# Antibody swaps against a stress response protein

The target is a stress response protein from Enterobacteriaceae.

Target sequence: MQKKMTVDFANTMHDGASVSLRGNLISHKGEDRYVFRDKSGEINVVIPAAVFDGREVQPDQMINISGSLDKKSAPAVVRVTHLQK

Starting antibody Fv, with heavy and light chains each numbered sequentially: VH: DVQLQESGPSLVKPSQTLSLTCSVTGDVDEDEVWSWIRKFPGNRLEYMGYVESDGDTNYNPSLKSRISITRDTSKNQYYLDLNSVTTEDTATYYCANFSLQYWGQGTLVTVSA VL: DIVLTQSPATLSVTPGNSVSLSCRASQSIDDNLHWYQQKSHESPRLLIKYANKLQSGIPSRFSGSGSGTDFTLSINSVETEDFGMYFCQQRYNLPLTFGGGTKLEIK

Predicted starting complex, target first:
Amino acid sequence: MQKKMTVDFANTMHDGASVSLRGNLISHKGEDRYVFRDKSGEINVVIPAAVFDGREVQPDQMINISGSLDKKSAPAVVRVTHLQK
Amino acid sequence: DVQLQESGPSLVKPSQTLSLTCSVTGDVDEDEVWSWIRKFPGNRLEYMGYVESDGDTNYNPSLKSRISITRDTSKNQYYLDLNSVTTEDTATYYCANFSLQYWGQGTLVTVSA
Amino acid sequence: DIVLTQSPATLSVTPGNSVSLSCRASQSIDDNLHWYQQKSHESPRLLIKYANKLQSGIPSRFSGSGSGTDFTLSINSVETEDFGMYFCQQRYNLPLTFGGGTKLEIK
Repeated sequence: MQKKMTVDFANTMHDGASVSLRGNLISHKGEDRYVFRDKSGEINVVIPAAVFDGREVQPDQMINISGSLDKKSAPAVVRVTHLQK
Repeated sequence: DVQLQESGPSLVKPSQTLSLTCSVTGDVDEDEVWSWIRKFPGNRLEYMGYVESDGDTNYNPSLKSRISITRDTSKNQYYLDLNSVTTEDTATYYCANFSLQYWGQGTLVTVSA
Repeated sequence: DIVLTQSPATLSVTPGNSVSLSCRASQSIDDNLHWYQQKSHESPRLLIKYANKLQSGIPSRFSGSGSGTDFTLSINSVETEDFGMYFCQQRYNLPLTFGGGTKLEIK
């Protein structure tokens, strides 16, 4: 079971770190890029269509996401590999 | 809201272990990460390390061989142990949440023979 | 370790005037820079997260700007309760580090 963390904590981790977050998708930045928010802050995420798997996610729906942190370029993003309602 | 309170001795002798407790009350997020920070004479702040909800830790490399941060989830208490102290460890010690939004009042620990 | 250099070390100001405090990072930290205030005999207080996000309950005369390596905390029309120490902190990589602080004092 992958341990849940806050966005603020995830932002401090090294490139390539595994992250697991719970919060909301509050903005779509185009393509597969979104802003994810929890009580601690916001982080950019990349969620491919295949990961949504035909599901719709509203801004007020809390979801769990997991993936890896990519800090190779600014701003950092989480590359999401799993999404669960 | 969350309230934090540090407790422990105010005087520790060189070579001994400095042990402090952080007691947390209020709307505690079960997934919160708890930090220890210290402020030296002369206003220099040092982030010492943190403990995660599952007990995992990360320590400032400057302290790694001497520091231990632990928790008792059932009591919402978080503990700092700093081994083999010297007078250079004299500082005000704070506990805080990870984002450093909530801080304890701080406790001055003097290391003196 | 990422080093943060704050300048000036001490800044004297007459209440009502505006000031800017500098924090410079030894490498790019994007916007991962927080600002704290610490008054005498008090614990630090979080003012700004992520370079420019003013925290709830903090007066709007405080603002932050910058990204990369150069960051500024501005106080528009300093009030007497603003005197004290100001610290920046990077949260880009572990270990988290603080700047050396700027003392804001009455002129």

All structures and binding outcomes here are computed predictions, untested by experiment.

## Step 1

Light Tyr92 hydrogen-bonds through its backbone to target Lys71, and light Leu94 grazes target Thr12. Is light Y92E/L94T predicted to gain binding over the starting design, our first reference?

Prediction: No, it loses binding. Both contacts persist, leaving the loss unexplained.

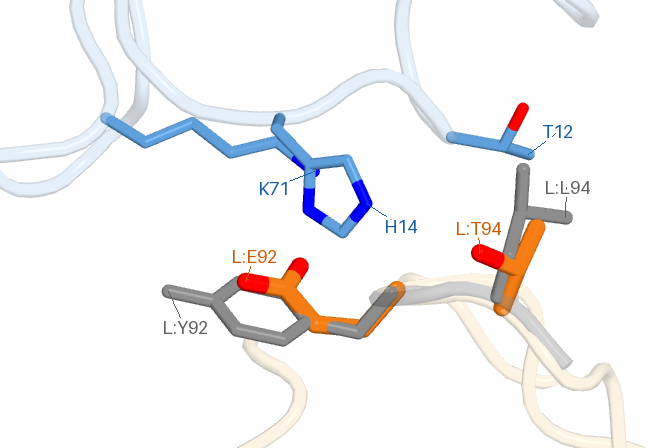
Light Y92E/L94T near target Thr12 and Lys71, with old side chains gray, new ones orange and target residues blue. In every panel, a dashed line is a polar contact in that particular model; the text counts only contacts that most of the models share.

## Step 2

Heavy Gln101 has no stable target contact, while light Arg91 salt-bridges target Asp8. How does heavy Q101E with light R91G stack up against the reference?

Prediction: Ahead, and it becomes the reference. Gly91 only brushes the target, but Asp8 gains a hydrogen bond from heavy Ser99, a salt bridge from light Lys49 and packing from light Tyr50. These may outweigh the lost bridge.

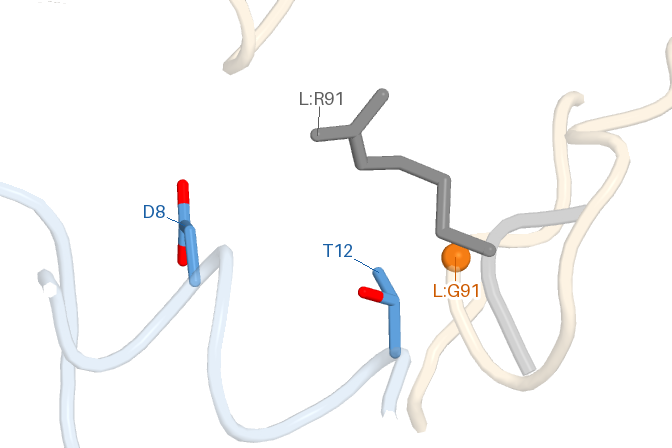
Light R91G near target Asp8 and Thr12.

## Step 3

Heavy Asp56 salt-bridges target Lys3, and light Gly91 skims target Asn11 and Thr12. Is heavy D56I with light G91W expected to bind more tightly?

Prediction: No, binding is far weaker, and no reliable pose emerges. Tryptophan may crowd the target helix, and isoleucine cannot form the bridge.

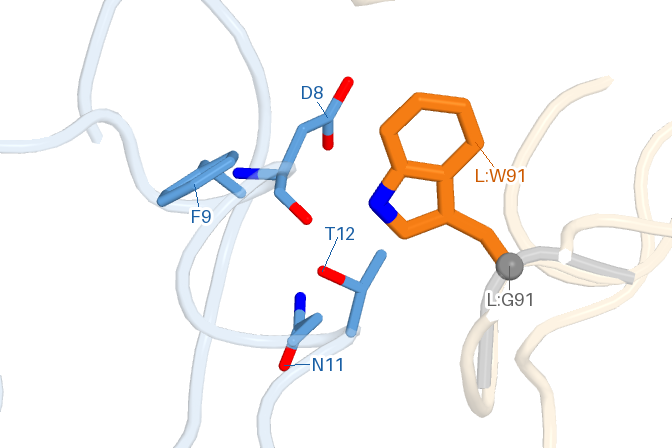
Light G91W overlaid on the reference pose, near target Asp8, Asn11 and Thr12.

## Step 4

Heavy Tyr50 rests against target Phe9. Light Asp30 contacts target Pro75 and hydrogen-bonds to the Ala76 backbone. Claim: heavy Y50F with light D30R is a better predicted binder. Agree or disagree?

Prediction: Disagree; it binds far worse. Phe50 still meets Phe9, but Arg30 bonds instead to the target backbone at Lys71 and Ser73, and heavy Ser99 releases target Asp8. A positive charge may suit this lysine-bearing loop poorly.

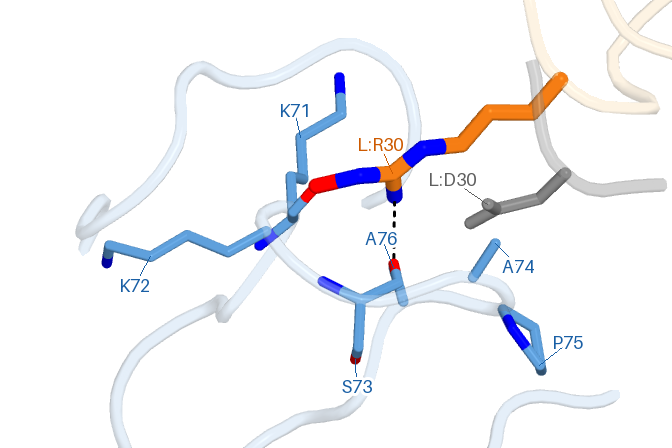
Light D30R beside target Lys71 through Ala76.

## Step 5

Heavy Val33 now lacks a lasting contact, and light Gly91 only skims the target. Should heavy V33I with light G91R count as a predicted gain in binding?

Prediction: Yes, it gains binding and becomes the reference. The longer Ile33 reaches target Phe9, and Arg91 again bridges target Asp8. Together they plausibly outweigh the polar contacts lost by heavy Ser99 and light Lys49.

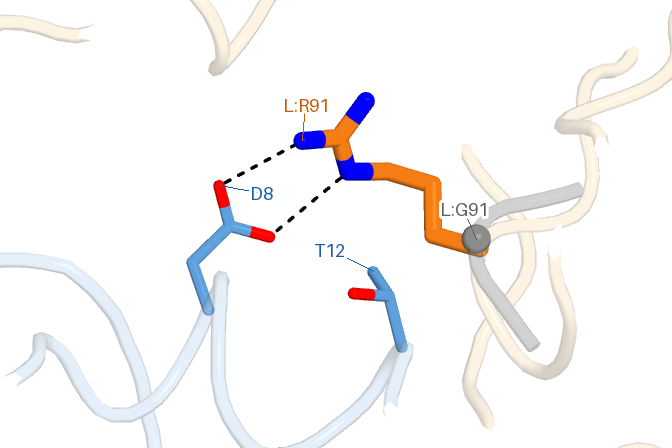
Light G91R near target Asp8 and Thr12.

## Step 6

Light Asn32 hardly reaches target Asn11. How does light N32I stack up against the reference?

Prediction: Ahead, so it is the new reference. Ile32 packs against Asn11, while light Tyr50 trades its bond to target Asp8 for a hydrogen bond to the target's Ser40 backbone and contact with Gly41. The branched nonpolar side chain probably fits more snugly.

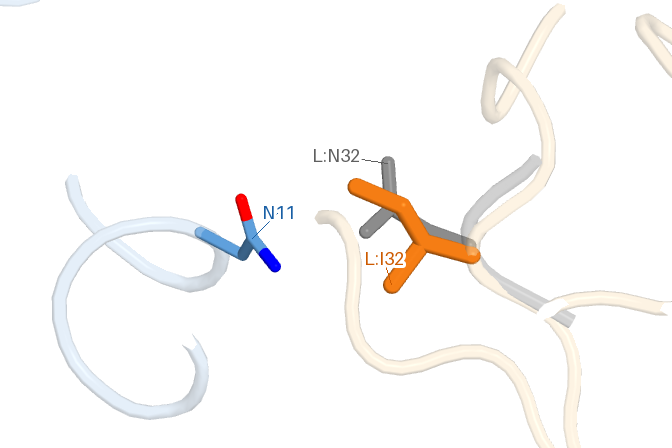
Light N32I beside target Asn11.

## Step 7

Light Lys53 grazes target Glu42. Is light K53I expected to bind more tightly?

Prediction: No, binding is essentially unchanged, and the reference stays. Ile53 makes no stable contact, suggesting that the glancing approach of opposite charges contributes little.

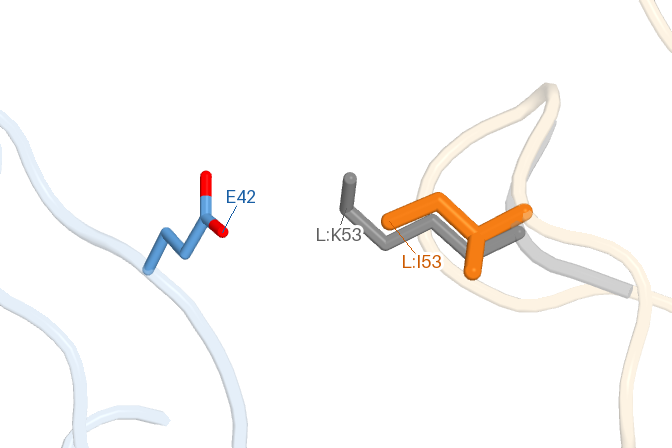
Light K53I near target Glu42.

## Step 8

Heavy Ser99 brushes target Asp8, which light Arg91 salt-bridges. Claim: heavy S99K with light R91T improves predicted binding. Agree or disagree?

Prediction: Disagree; it binds far worse, with no dependable pose. Threonine cannot supply the bridge, and the added lysine apparently fails to compensate.

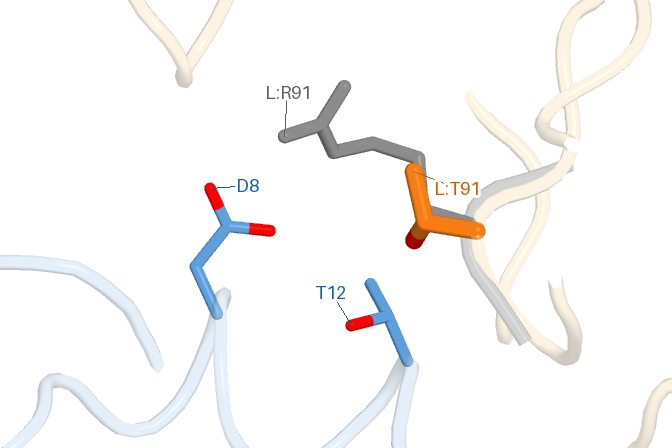
Light R91T overlaid on the reference pose, near target Asp8 and Thr12.

## Step 9

Heavy Ile33 packs against target Phe9, and light Leu94 against target Thr12. Is heavy I33F with light L94H a predicted gain-of-binding variant?

Prediction: No, it loses binding. Both positions keep their partners, and His94 adds a hydrogen bond to Thr12, but light Tyr50 shifts from target Ser40 and Gly41 to Asp8 and Asn11. The rings may alter the overall fit.

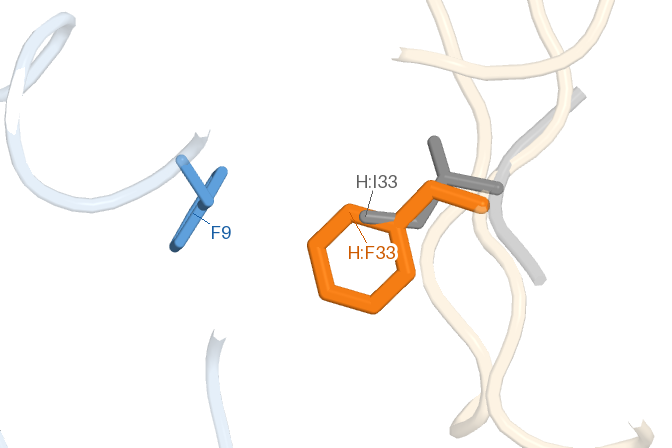
Heavy I33F beside target Phe9.

## Step 10

Light Tyr50 holds target Ser40 and Gly41, while light Tyr92 lies against target Lys71 and bonds to it through the backbone. How does light Y50H/Y92G compare with the reference?

Prediction: Far behind. His50 merely grazes target Asn11, Gly92 keeps only the backbone bond, and light Asn93 loses its hydrogen bond to Lys71. Lost aromatic packing is a likely cause.

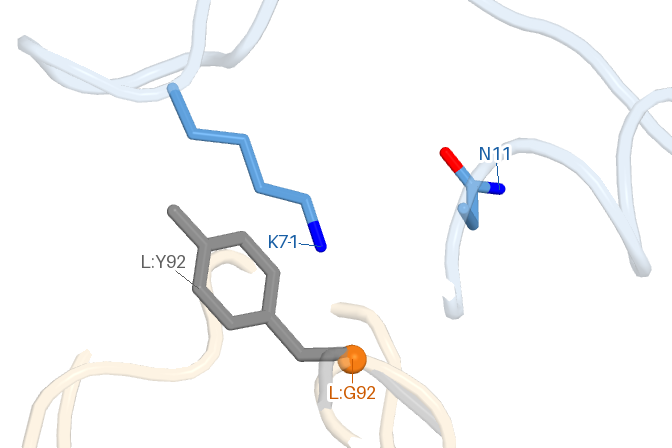
Light Y92G near target Asn11 and Lys71.

## Step 11

Heavy Asp56 now has no regular partner, and light Ile32 packs against target Asn11. Is heavy D56S with light I32A modelled to bind more tightly?

Prediction: No, binding is weaker. Neither new residue holds the target; heavy Glu52 leaves target Phe9, and light Tyr50 returns to target Asp8. Alanine is probably too short to replace isoleucine.

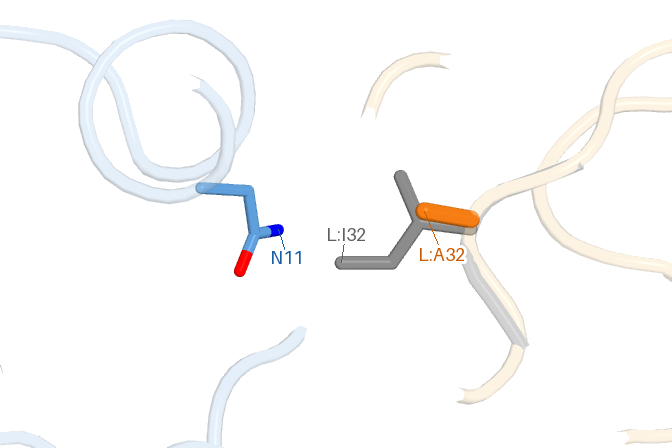
Light I32A near target Asn11.

## Step 12

Heavy Asp31 has no stable contact, while heavy Phe98 covers target Asp8, Phe9 and Thr12. Claim: heavy D31E/F98V is a better predicted binder. Agree or disagree?

Prediction: Disagree; it binds far worse. Glu31 finds no partner, and Val98 reaches only Phe9. Valine likely lacks the breadth to span this helix face.

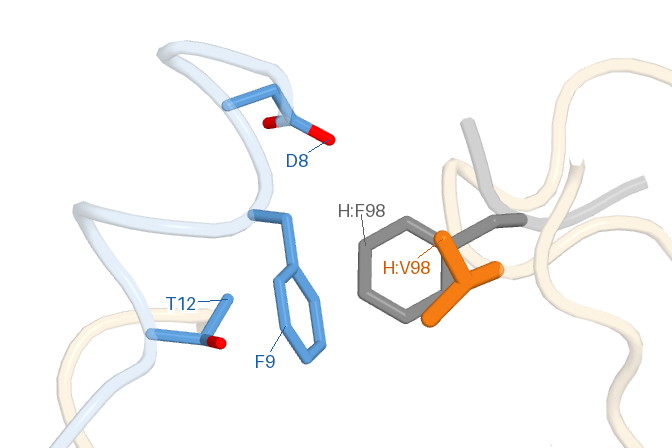
Heavy F98V near target Asp8, Phe9 and Thr12.

## Step 13

Heavy Ser53 makes no lasting contact, and light Arg91 bridges target Asp8. Should heavy S53G with light R91K be expected to gain binding?

Prediction: No, it loses binding. Lys91 keeps the bridge and Gly53 stays unengaged, but heavy Glu52 loses target Phe9 and light Tyr50 loses target Ser40. Arginine's shape may matter, or glycine may loosen its loop.

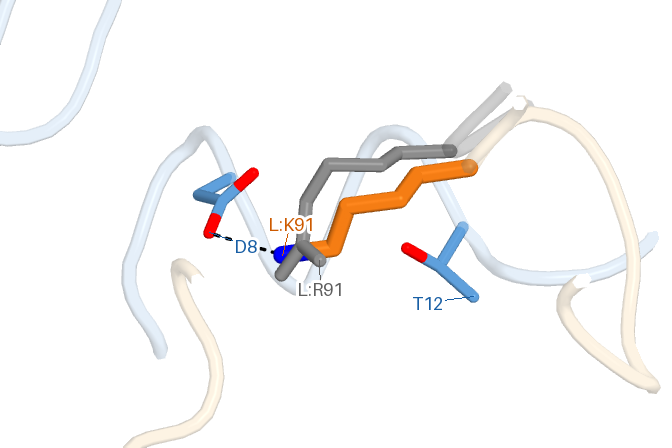
Light R91K near target Asp8 and Thr12.

## Step 14

Heavy Phe98 spans target Asp8, Phe9 and Thr12, and light Lys49, in the framework, brushes target Ser40. How does heavy F98R with light K49H fare against the reference?

Prediction: Far behind, without a trustworthy pose. A flexible, charged arginine is probably a poor substitute for the nonpolar ring.

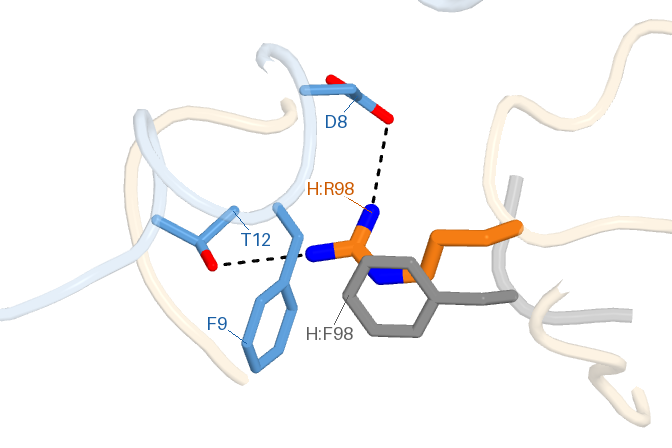
Heavy F98R near target Asp8, Phe9 and Thr12.

## Step 15

Light Tyr92 engages target Lys71 with packing and a backbone bond, and light Leu96 grazes target Thr12. Is light Y92E/L96H predicted to bind more tightly?

Prediction: No, binding is far weaker. Glu92 trades packing for a salt bridge to Lys71 and His96 presses against Thr12, but light Asp30 releases target Pro75 and Ala76. Glu92 also appears in step 1, hinting that charge cannot replace the ring.

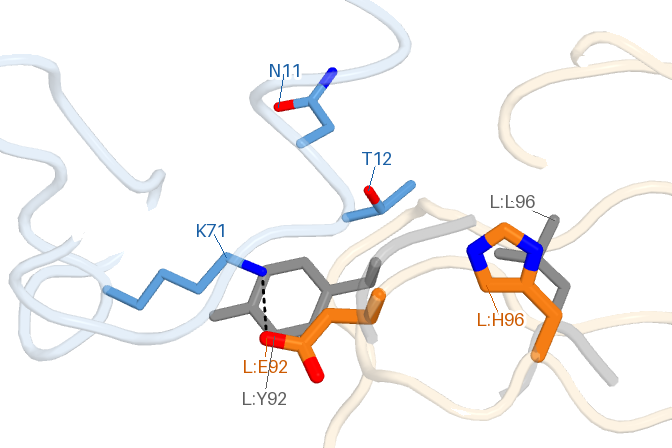
Light Y92E/L96H near target Asn11, Thr12 and Lys71.

## Step 16

Light Arg91 bridges target Asp8, and light Tyr92 holds target Lys71. Claim: light R91H/Y92W improves predicted binding. Agree or disagree?

Prediction: Disagree; it binds far worse. Trp92 keeps Lys71 and adds target Ala76, but His91 touches Asp8 without a salt bridge. Histidine is mostly uncharged, and the extra packing seemingly cannot compensate.

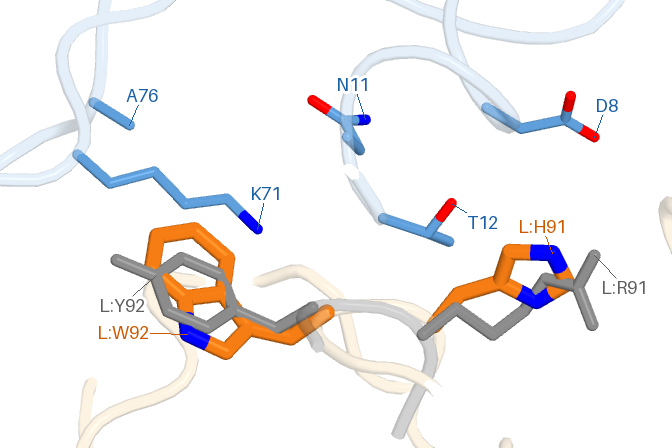
Light R91H/Y92W near target Asp8, Lys71 and Ala76.

## Step 17

Heavy Asp31 lacks a stable partner, and light Leu96 skims target Thr12. Is heavy D31Q with light L96N a predicted gain-of-binding variant?

Prediction: No, it loses binding heavily. Contacts at both positions are unchanged, yet light Arg91 yields its bridge with target Asp8 to light Lys49, and light Asn93 releases target Lys71. Leucine may support the loop carrying Arg91 and Asn93.

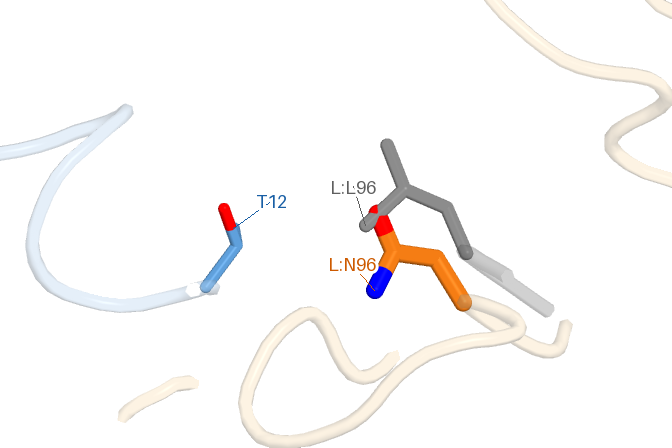
Light L96N near target Thr12.

## What the predictions favor

The best design comes from step 6. It carries heavy V33I/Q101E and light N32I, with light Arg91 restored, and is predicted to bind far better than the start, with a confidently modelled interface.

Final sequence: VH: DVQLQESGPSLVKPSQTLSLTCSVTGDVDEDEIWSWIRKFPGNRLEYMGYVESDGDTNYNPSLKSRISITRDTSKNQYYLDLNSVTTEDTATYYCANFSLEYWGQGTLVTVSA VL: DIVLTQSPATLSVTPGNSVSLSCRASQSIDDILHWYQQKSHESPRLLIKYANKLQSGIPSRFSGSGSGTDFTLSINSVETEDFGMYFCQQRYNLPLTFGGGTKLEIK

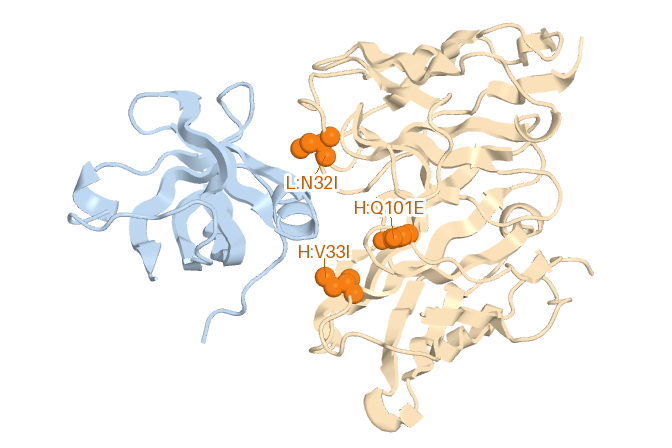
The final complex, with the target pale blue, the binder pale orange and side chains that differ from the start as orange spheres.

The predictions favor close packing around the target's Asp8, Phe9, Asn11 and Thr12. That means a broad aromatic ring at heavy 98, isoleucine at heavy 33 joining heavy Tyr50 and Glu52 on Phe9, isoleucine at light 32 against Asn11, and leucine at light 94 against Thr12. Asp8 has a positive partner in every improved design, finally light Arg91.

On the target's loops, they favor light Tyr50 at Ser40 and Gly41, light Tyr92 and Asn93 at Lys71, and light Asp30 at Pro75 and Ala76.

They disfavor shrinking or charging the contacting aromatics, putting polar residues at light 96, and adding a contact at the cost of existing ones. Most swaps come in pairs, so these preferences are inferences; only light N32I shows a predicted gain on its own.